The target is a spore coat protein from Eubacteriales.

Target sequence: MFKLYQEDMLSFYFNRSLGLEEVLMKKYDFFKKMIKDPILEDMINDFKKNSKEHIKELNDKMKRLGIQ

Starting nanobody (VHH) sequence: QVQLQESGGGLVQPGGSLRLSCAASGLTVSDYAMGWFRQAPGKEREFVAMISSSVDLTDYADSVKGRFTISRDNGKNTVYLQMDSLKPEDTAVYYCAAQRGLRRAWFFASNYDSWGQGTQVTVSS

The predicted pose of the binder on its target:
């Protein structure tokens, strides 16, 4: 059924996106240890904040749609 | 061997408080998304709370927001669930669970790979 295929595809992309955001968060933390410039540190913190917001939105969408 | 051991359950009156502990071995709690789930008789396990340090995030089921607080002590490799303002509907077996990283949404029990044995929480007059 087209609906079952769509749910599988959405699950794959949403779960893949969660994994990628986690990898990004770990990379931001690693880069922060190496960077001492306050301007660059603030930029990294902004990237982390945006990534956390995206992670929450992805999880909320999956919960609302009932997608595992 | 991953082992998760819950403790701190018991009988409490409505409005009371309990603190559950989940001691882990065979994994480092700071590397995992750690969750609490609960199961009342005849019902499916439902999500209660999660904590993940890899994304610096906590989340709660709507039914427990403002009453329950999840926390972590990395030195003791332990996760806690502080439960305040307990209600009879909170009566359940509470399970600690672990998912490596955030590969899948954290509110589905099927997405967790490791589970504890559970601890009974009973809220009644």
């Amino acid at each position: 059924m087209f609906k079952l295929y769509q749910e599988d595809m959405l699950s794959f992309y949403f779960n893949r996106s969660l994994g990628l955001e986690e990898v990004l968060m770990k990379k931001y933390d690693f880069f922060k240890k190496m960077i001492k410039d306050p301007i660059l540190e603030d930029m990294i913190n902004d990237f982390k904040k945006n990534s956390k917001e995206h992670i929450k939105e992805l999880n909320d969408k999956m919960k609302r749609l009932g997608i595992q | 061997q991953v082992q998760l051991q819950e403790s701190g359950g018991g009988l409490v009156q409505p409005g009371g408080s309990l603190r559950l502990s989940c001691a882990a071995s065979g994994l480092t709690v700071s590397d995992y998304a750690m969750g609490w789930f609960r199961q009342a008789p005849g019902k499916e396990r439902e999500f209660v709370a999660m904590i993940s340090s890899s994304v610096d995030l906590t989340d709660y089921a709507d039914s427990v927001k403002g009453r329950f607080t999840i926390s972590r002590d990395n030195g003791k490799n332990t996760v806690y669930l502080q439960m305040d303002s307990l209600k009879p509907e909170d009566t359940a077996v509470y399970y600690c669970a672990a998912q490596r990283g955030l590969r899948r949404a954290w509110f589905f029990a099927s997405n967790y790979d490791s589970w504890g044995q559970g601890t009974q929480v009973t809220v009644s007059s």

Every structure and outcome here reflects how a prediction model saw the interface, and none was measured in a lab.

## Variant 1: W106Y

The swap W106Y changed a CDR3 tryptophan that lay against the target's Ile55 and Asn59 and hydrogen-bonded to Asn59 through its backbone. The variant was predicted to bind worse than the starting design and was dropped. It could not be placed reliably, so its contacts were unknown. The smaller ring may have covered this part of the helix less well.

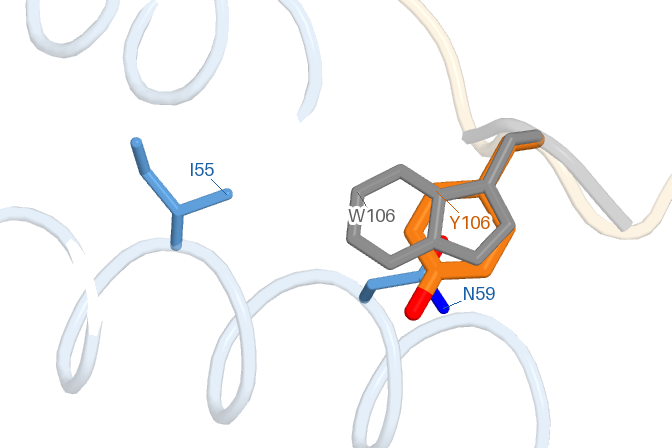
W106Y laid onto the earlier design's pose, with the old side chain in gray, the new one in orange and the target's Ile55 and Asn59 in blue. Throughout, dashed lines are the polar contacts of just the one model drawn; only those that persist from model to model count as bonds in the text.

## Variant 2: D56W + T58N + W106F

D56W + T58N + W106F altered the same tryptophan along with two CDR2 residues. The binder's Asp56 had formed a salt bridge and a backbone hydrogen bond with target Lys52, while Thr58 had only grazed target Lys56. Predicted binding was worse, and the starting design stayed. No dependable pose emerged. Losing the charge pair was a plausible cause, but the effects of the three swaps could not be separated.

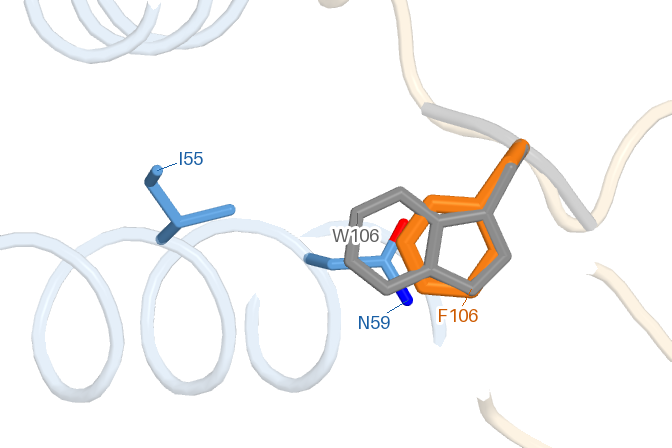
W106F laid onto the earlier design's pose, beside target Ile55 and Asn59.

## Variant 3: F107Y

F107Y added a hydroxyl to a CDR3 ring that rested on the target's Asn59, Met62 and Lys63. This variant was predicted to bind worse than the starting design. Its position on the target was uncertain, so no contact explained the result. A hydroxyl is costly to remove from water, and it may have gained too little in return in this version of the loop.

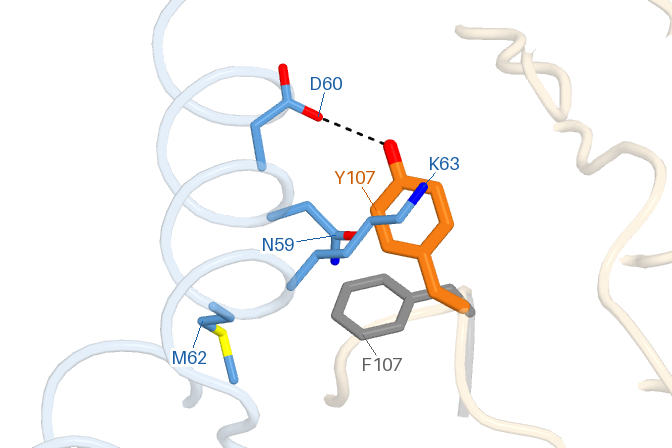
F107Y with target Asn59, Asp60, Met62 and Lys63.

## Variant 4: L102V

L102V shortened a CDR3 leucine that leaned on target Glu22 and made backbone hydrogen bonds to target Gly19 and Glu22. The prediction was for worse binding than the starting design, with no trustworthy pose. Valine has less reach than leucine, which may have left it short of the helix surface.

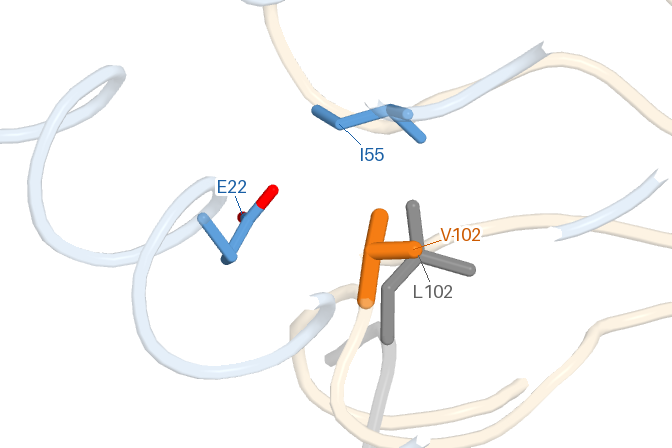
L102V near target Glu22 and Ile55.

## Variant 5: F107L

F107L removed the binder's aromatic ring from the patch formed by target Asn59, Met62 and Lys63. The variant was predicted to bind far worse than the starting design, and the model could not settle on a placement. Since leucine is also hydrophobic, the patch probably needed the breadth and flatness of a ring as well.

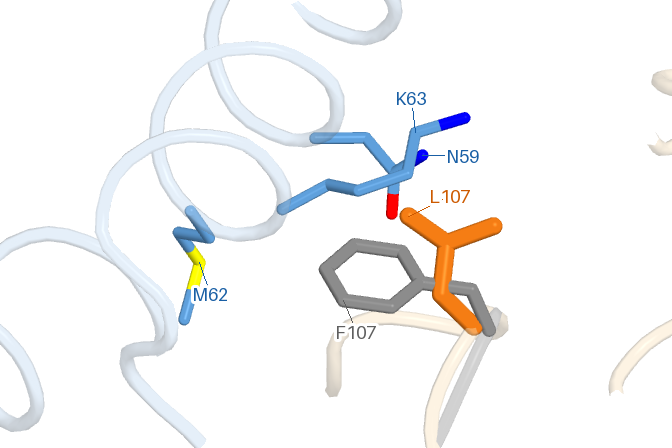
F107L laid onto the earlier design's pose, with target Asn59, Met62 and Lys63.

## Variant 6: D56L

D56L put a neutral side chain in place of the CDR2 aspartate paired with target Lys52. Binding was predicted to be far worse than for the starting design. No reliable contacts could be read, but leucine cannot form a salt bridge, so the result suggested that the negative charge mattered. That reading also fitted the loss in variant 2, which had tryptophan here.

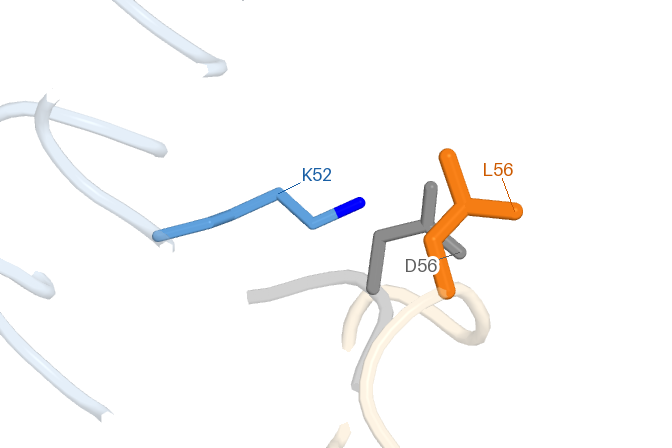
D56L laid onto the earlier design's pose, next to target Lys52.

## Variant 7: F107L + F108P + S110G

F107L + F108P + S110G combined the earlier leucine swap with two more in CDR3. The binder's Phe108 had covered Gly66, Ile67 and Gln68 in the target's tail, and Ser110 had hydrogen-bonded to that Gln68. The combination was predicted to bind far worse, leaving the starting design as the best design so far. Its pose was unresolved. F107L alone had caused a large loss, so little could be concluded about the proline or the glycine.

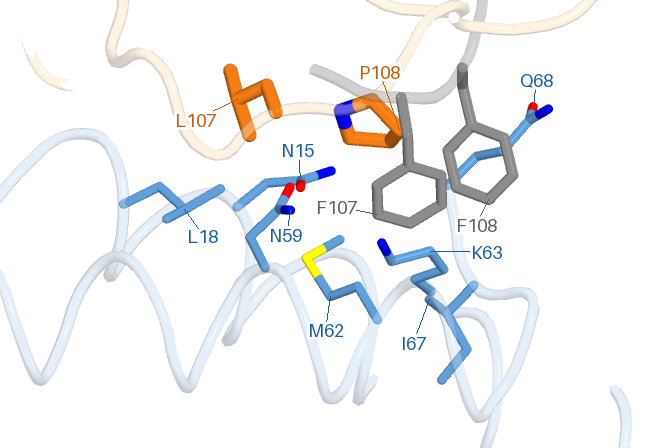
F107L + F108P laid onto the earlier design's pose, with target residues including Asn59, Met62, Lys63, Ile67 and Gln68.

## Variant 8: F108S

F108S replaced the ring lying over the target's Gly66, Ile67 and Gln68 with a small polar side chain. It was predicted to bind better, and the swap was carried forward.

Ser108 kept contact with target Gln68 only. Elsewhere, the binder's Leu57 moved from target Lys56 to Ile55, its Asp59 came against target Lys56, and its Phe107 drew away from target Asn59. Serine may have suited the polar end of the tail, and removing bulk may have let both binder loops settle differently.

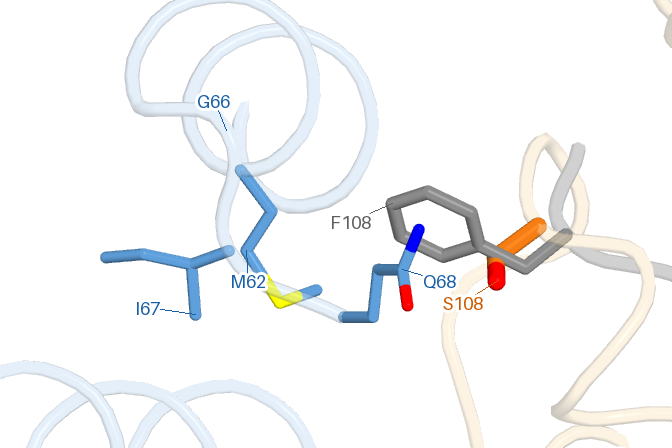
F108S with target Met62, Gly66, Ile67 and Gln68.

## Variant 9: F107Y

F107Y was tried again, now alongside Ser108, where Phe107 touched target Met62, Lys63 and Gln68. The variant was predicted to bind worse than the best design so far.

Tyr107 stayed on target Met62 and Lys63, hydrogen-bonded to the backbone of Met62 and Ile67, and reached Asn59 with a hydrogen bond from its own backbone. Meanwhile the binder's Leu57 lost its contact with target Ile55. The new bonds perhaps failed to repay that loss and the cost of taking the hydroxyl out of water.

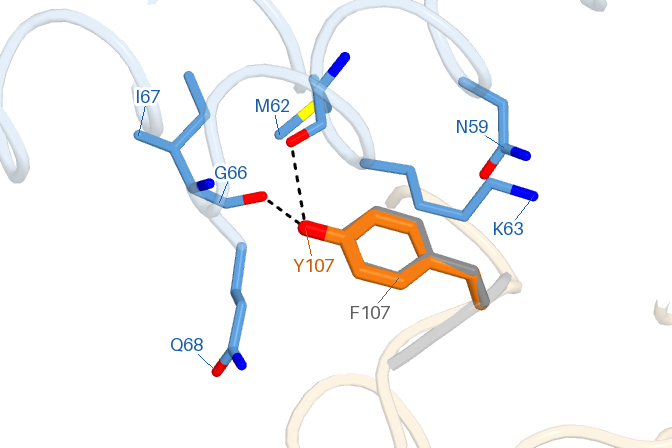
F107Y among target Asn59, Met62, Lys63, Gly66, Ile67 and Gln68.

## Variant 10: G101Y

G101Y placed a large ring on a CDR3 glycine that only brushed target Glu22. Predicted binding came out worse, and the swap was not kept. Tyr101 made just glancing contact with target Glu22 and Lys26, so it probably gave up glycine's backbone freedom while burying little surface.

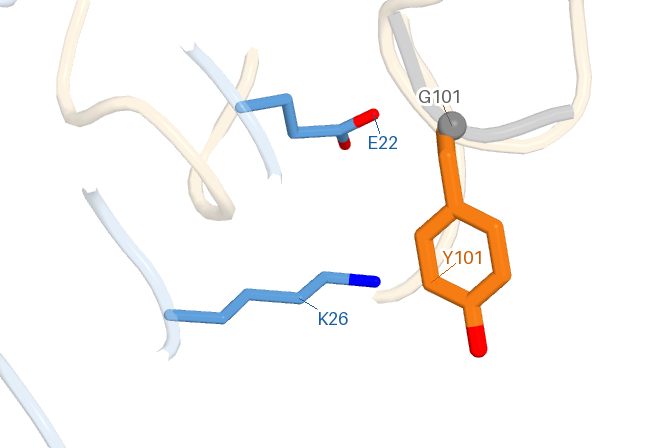
G101Y beside target Glu22 and Lys26.

## Variant 11: V55A

V55A trimmed a CDR2 valine nestled against the target's Glu22, Met25 and Ile55. This variant was predicted to bind worse than the best design so far.

Ala55 had no lasting contact with the target, and its neighbours changed partners. The hydrogen bond to target Glu22 passed from the binder's Ser54 to Ser53. The binder's Asp56 traded its salt bridge with target Lys52 for one with Lys48 and came near the like-charged target Asp29. Valine's bulk therefore seemed to hold CDR2 in register.

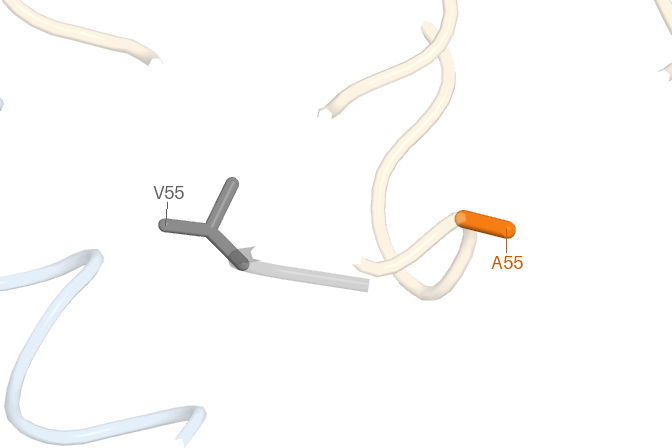
V55A with the old binder laid onto the new pose and no target residue close enough to draw.

## Variant 12: A105Q

A105Q enlarged a CDR3 alanine that sat against target Met62 and made a backbone hydrogen bond to target Asn15. The model predicted far worse binding, and alanine was retained. There was no credible pose to inspect. Alanine's contacts on both target helices suggested a tight space with no room for glutamine.

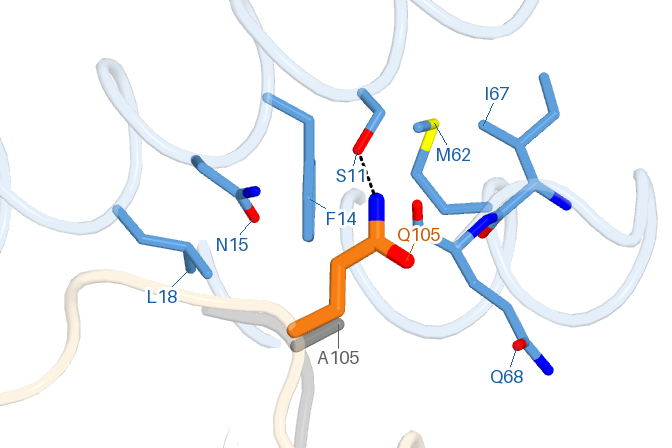
A105Q with target Ser11, Phe14, Asn15, Leu18, Met62, Ile67 and Gln68.

## Variant 13: L102I

L102I substituted an isomer for the binder's Leu102, whose backbone hydrogen-bonded to target Glu22 in the best design so far. The variant was predicted to bind about as well, so leucine stayed. Ile102 kept the bond and added contact with target Glu22 and Ile55, without evident benefit. Isoleucine branches as valine does, so valine's earlier loss more likely came from its size, although that variant lacked F108S.

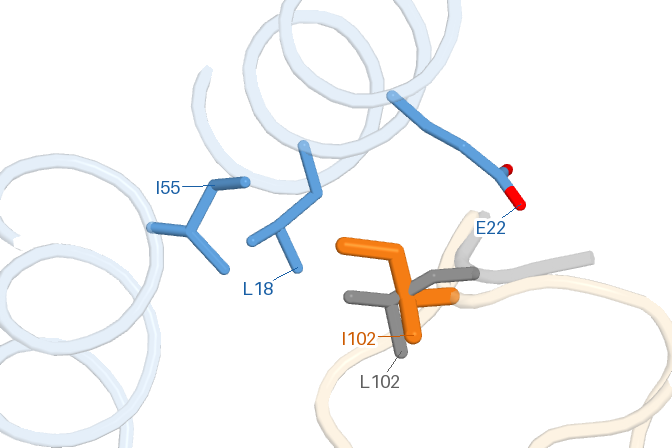
L102I with target Leu18, Glu22 and Ile55.

## Variant 14: Q99R + W106Y + F107Y

Q99R + W106Y + F107Y changed three CDR3 residues. Gln99 had no consistent target contact. Trp106 lay along target Ile55, Lys56 and Asn59, and Phe107 along target Met62, Lys63 and Gln68. The variant was predicted to bind better, and all three swaps were carried forward.

Arg99 also found no steady partner on the target. Tyr106 retained only its contact and backbone hydrogen bond with target Asn59. Tyr107 rested on target Met62 and Lys63 and hydrogen-bonded to their backbone and that of Ile67. Target Lys56 gained contact with the binder's Leu57 and a bond from the backbone of Thr58, but lost a salt bridge to the binder's Asp59.

Each tyrosine had been unfavorable as a single swap. The two may have accommodated each other, or Arg99 may have reshaped the loop indirectly, but the contacts did not settle which.

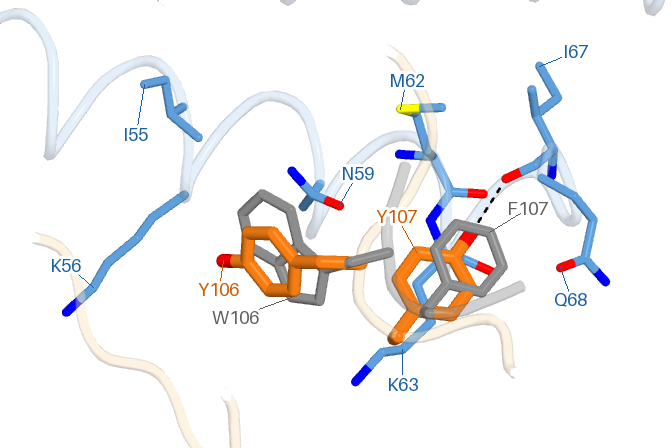
W106Y + F107Y with target Ile55, Lys56, Asn59, Met62, Lys63, Ile67 and Gln68.

## Variant 15: R103I

R103I replaced a CDR3 arginine that touched target Asn15 and sat close to target Arg16. Better binding was predicted, making this the best design so far.

Ile103 settled against target Leu18 and Glu22 and took over the backbone hydrogen bond to Glu22 from the binder's Leu102. That leucine now lay on target Gly19 and Val23, and the binder's Arg104 regained a contact with target Asn15 lost in the previous variant. The gain probably came from relieving repulsion between positive charges while giving target Leu18 a hydrophobic partner.

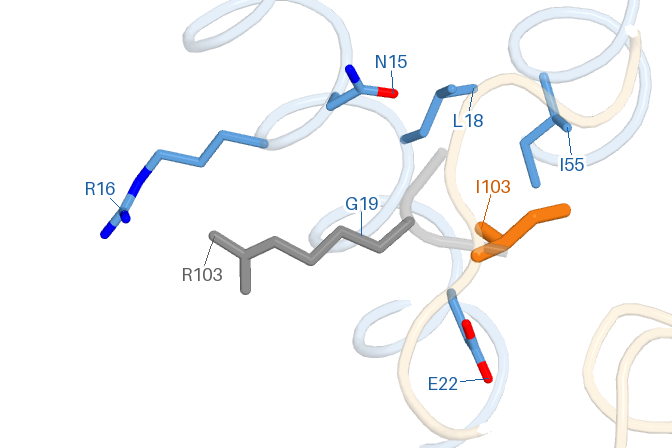
R103I with target Asn15, Arg16, Leu18, Gly19, Glu22 and Ile55.

## Variant 16: S30D + I103R + R104A

S30D + I103R + R104A changed a CDR1 serine with no regular target contact, the isoleucine on target Leu18 and Glu22, and the arginine on target Asn15. The variant was predicted to bind far worse and was discarded.

Asp30 remained unengaged, while Arg103 and Ala104 only skimmed the helix. The binder's Leu102 left target Gly19 and Val23, and its Ala105 lost the backbone bond to target Asn15. Undoing R103I likely explained part of the drop, but the other two swaps were never tested alone.

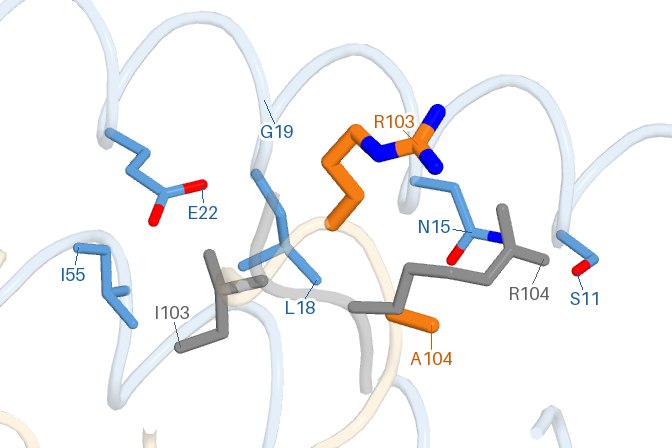
I103R + R104A with target Ser11, Asn15, Leu18, Gly19, Glu22 and Ile55.

## Variant 17: S54D

S54D introduced a negative charge where a CDR2 serine had hydrogen-bonded to target Glu22. Predicted binding was essentially unchanged, and serine was kept. Asp54 lost the bond and made only faint contact with target Asp29, which suggested that this hydrogen bond contributed little.

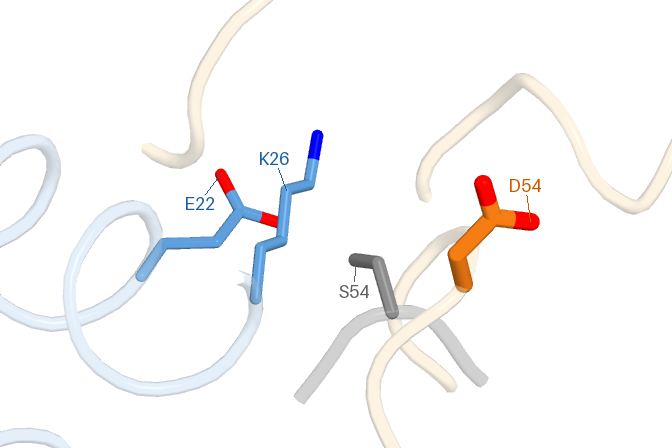
S54D near target Glu22 and Lys26.

## The final design and what the predictions favored

The best design overall was variant 15, which carried Q99R + R103I + W106Y + F107Y + F108S. It was predicted to bind far better than the starting design, and its interface was modelled with confidence.

Final sequence: QVQLQESGGGLVQPGGSLRLSCAASGLTVSDYAMGWFRQAPGKEREFVAMISSSVDLTDYADSVKGRFTISRDNGKNTVYLQMDSLKPEDTAVYYCAARRGLIRAYYSASNYDSWGQGTQVTVSS

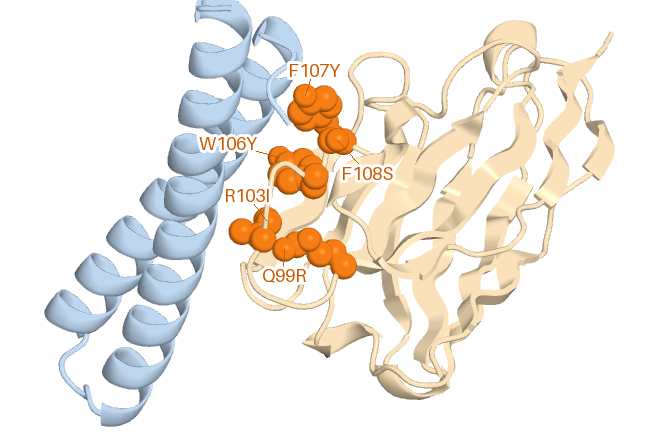
The whole final complex, with the target in pale blue, the binder in pale orange and the side chains that differ from the start as orange spheres.

The predictions favored a CDR3 that spanned both target helices and reached the tail. Against target Leu18, Gly19, Glu22 and Val23, they preferred hydrophobic side chains: leucine or isoleucine at binder position 102 and isoleucine at 103. Against target Asn59, Met62 and Lys63, they favored a small residue at 105 and aromatic rings at 106 and 107. Tyrosines there helped only as a pair and in the company of Arg99, so those swaps are best treated as a set. At 108, a small polar serine beside target Gln68 did better than phenylalanine.

In CDR2, the predictions favored keeping Val55 against target Glu22 and Met25, and the acidic Asp56 opposite target Lys52, whereas position 54 accepted serine or aspartate. Among single swaps, they weighed most heavily against leucine at binder position 56 or 107 and glutamine at 105. They also argued against shrinking 55 or 102, putting a bulky ring at 101, and leaving a positive charge at 103 near the target's Arg16.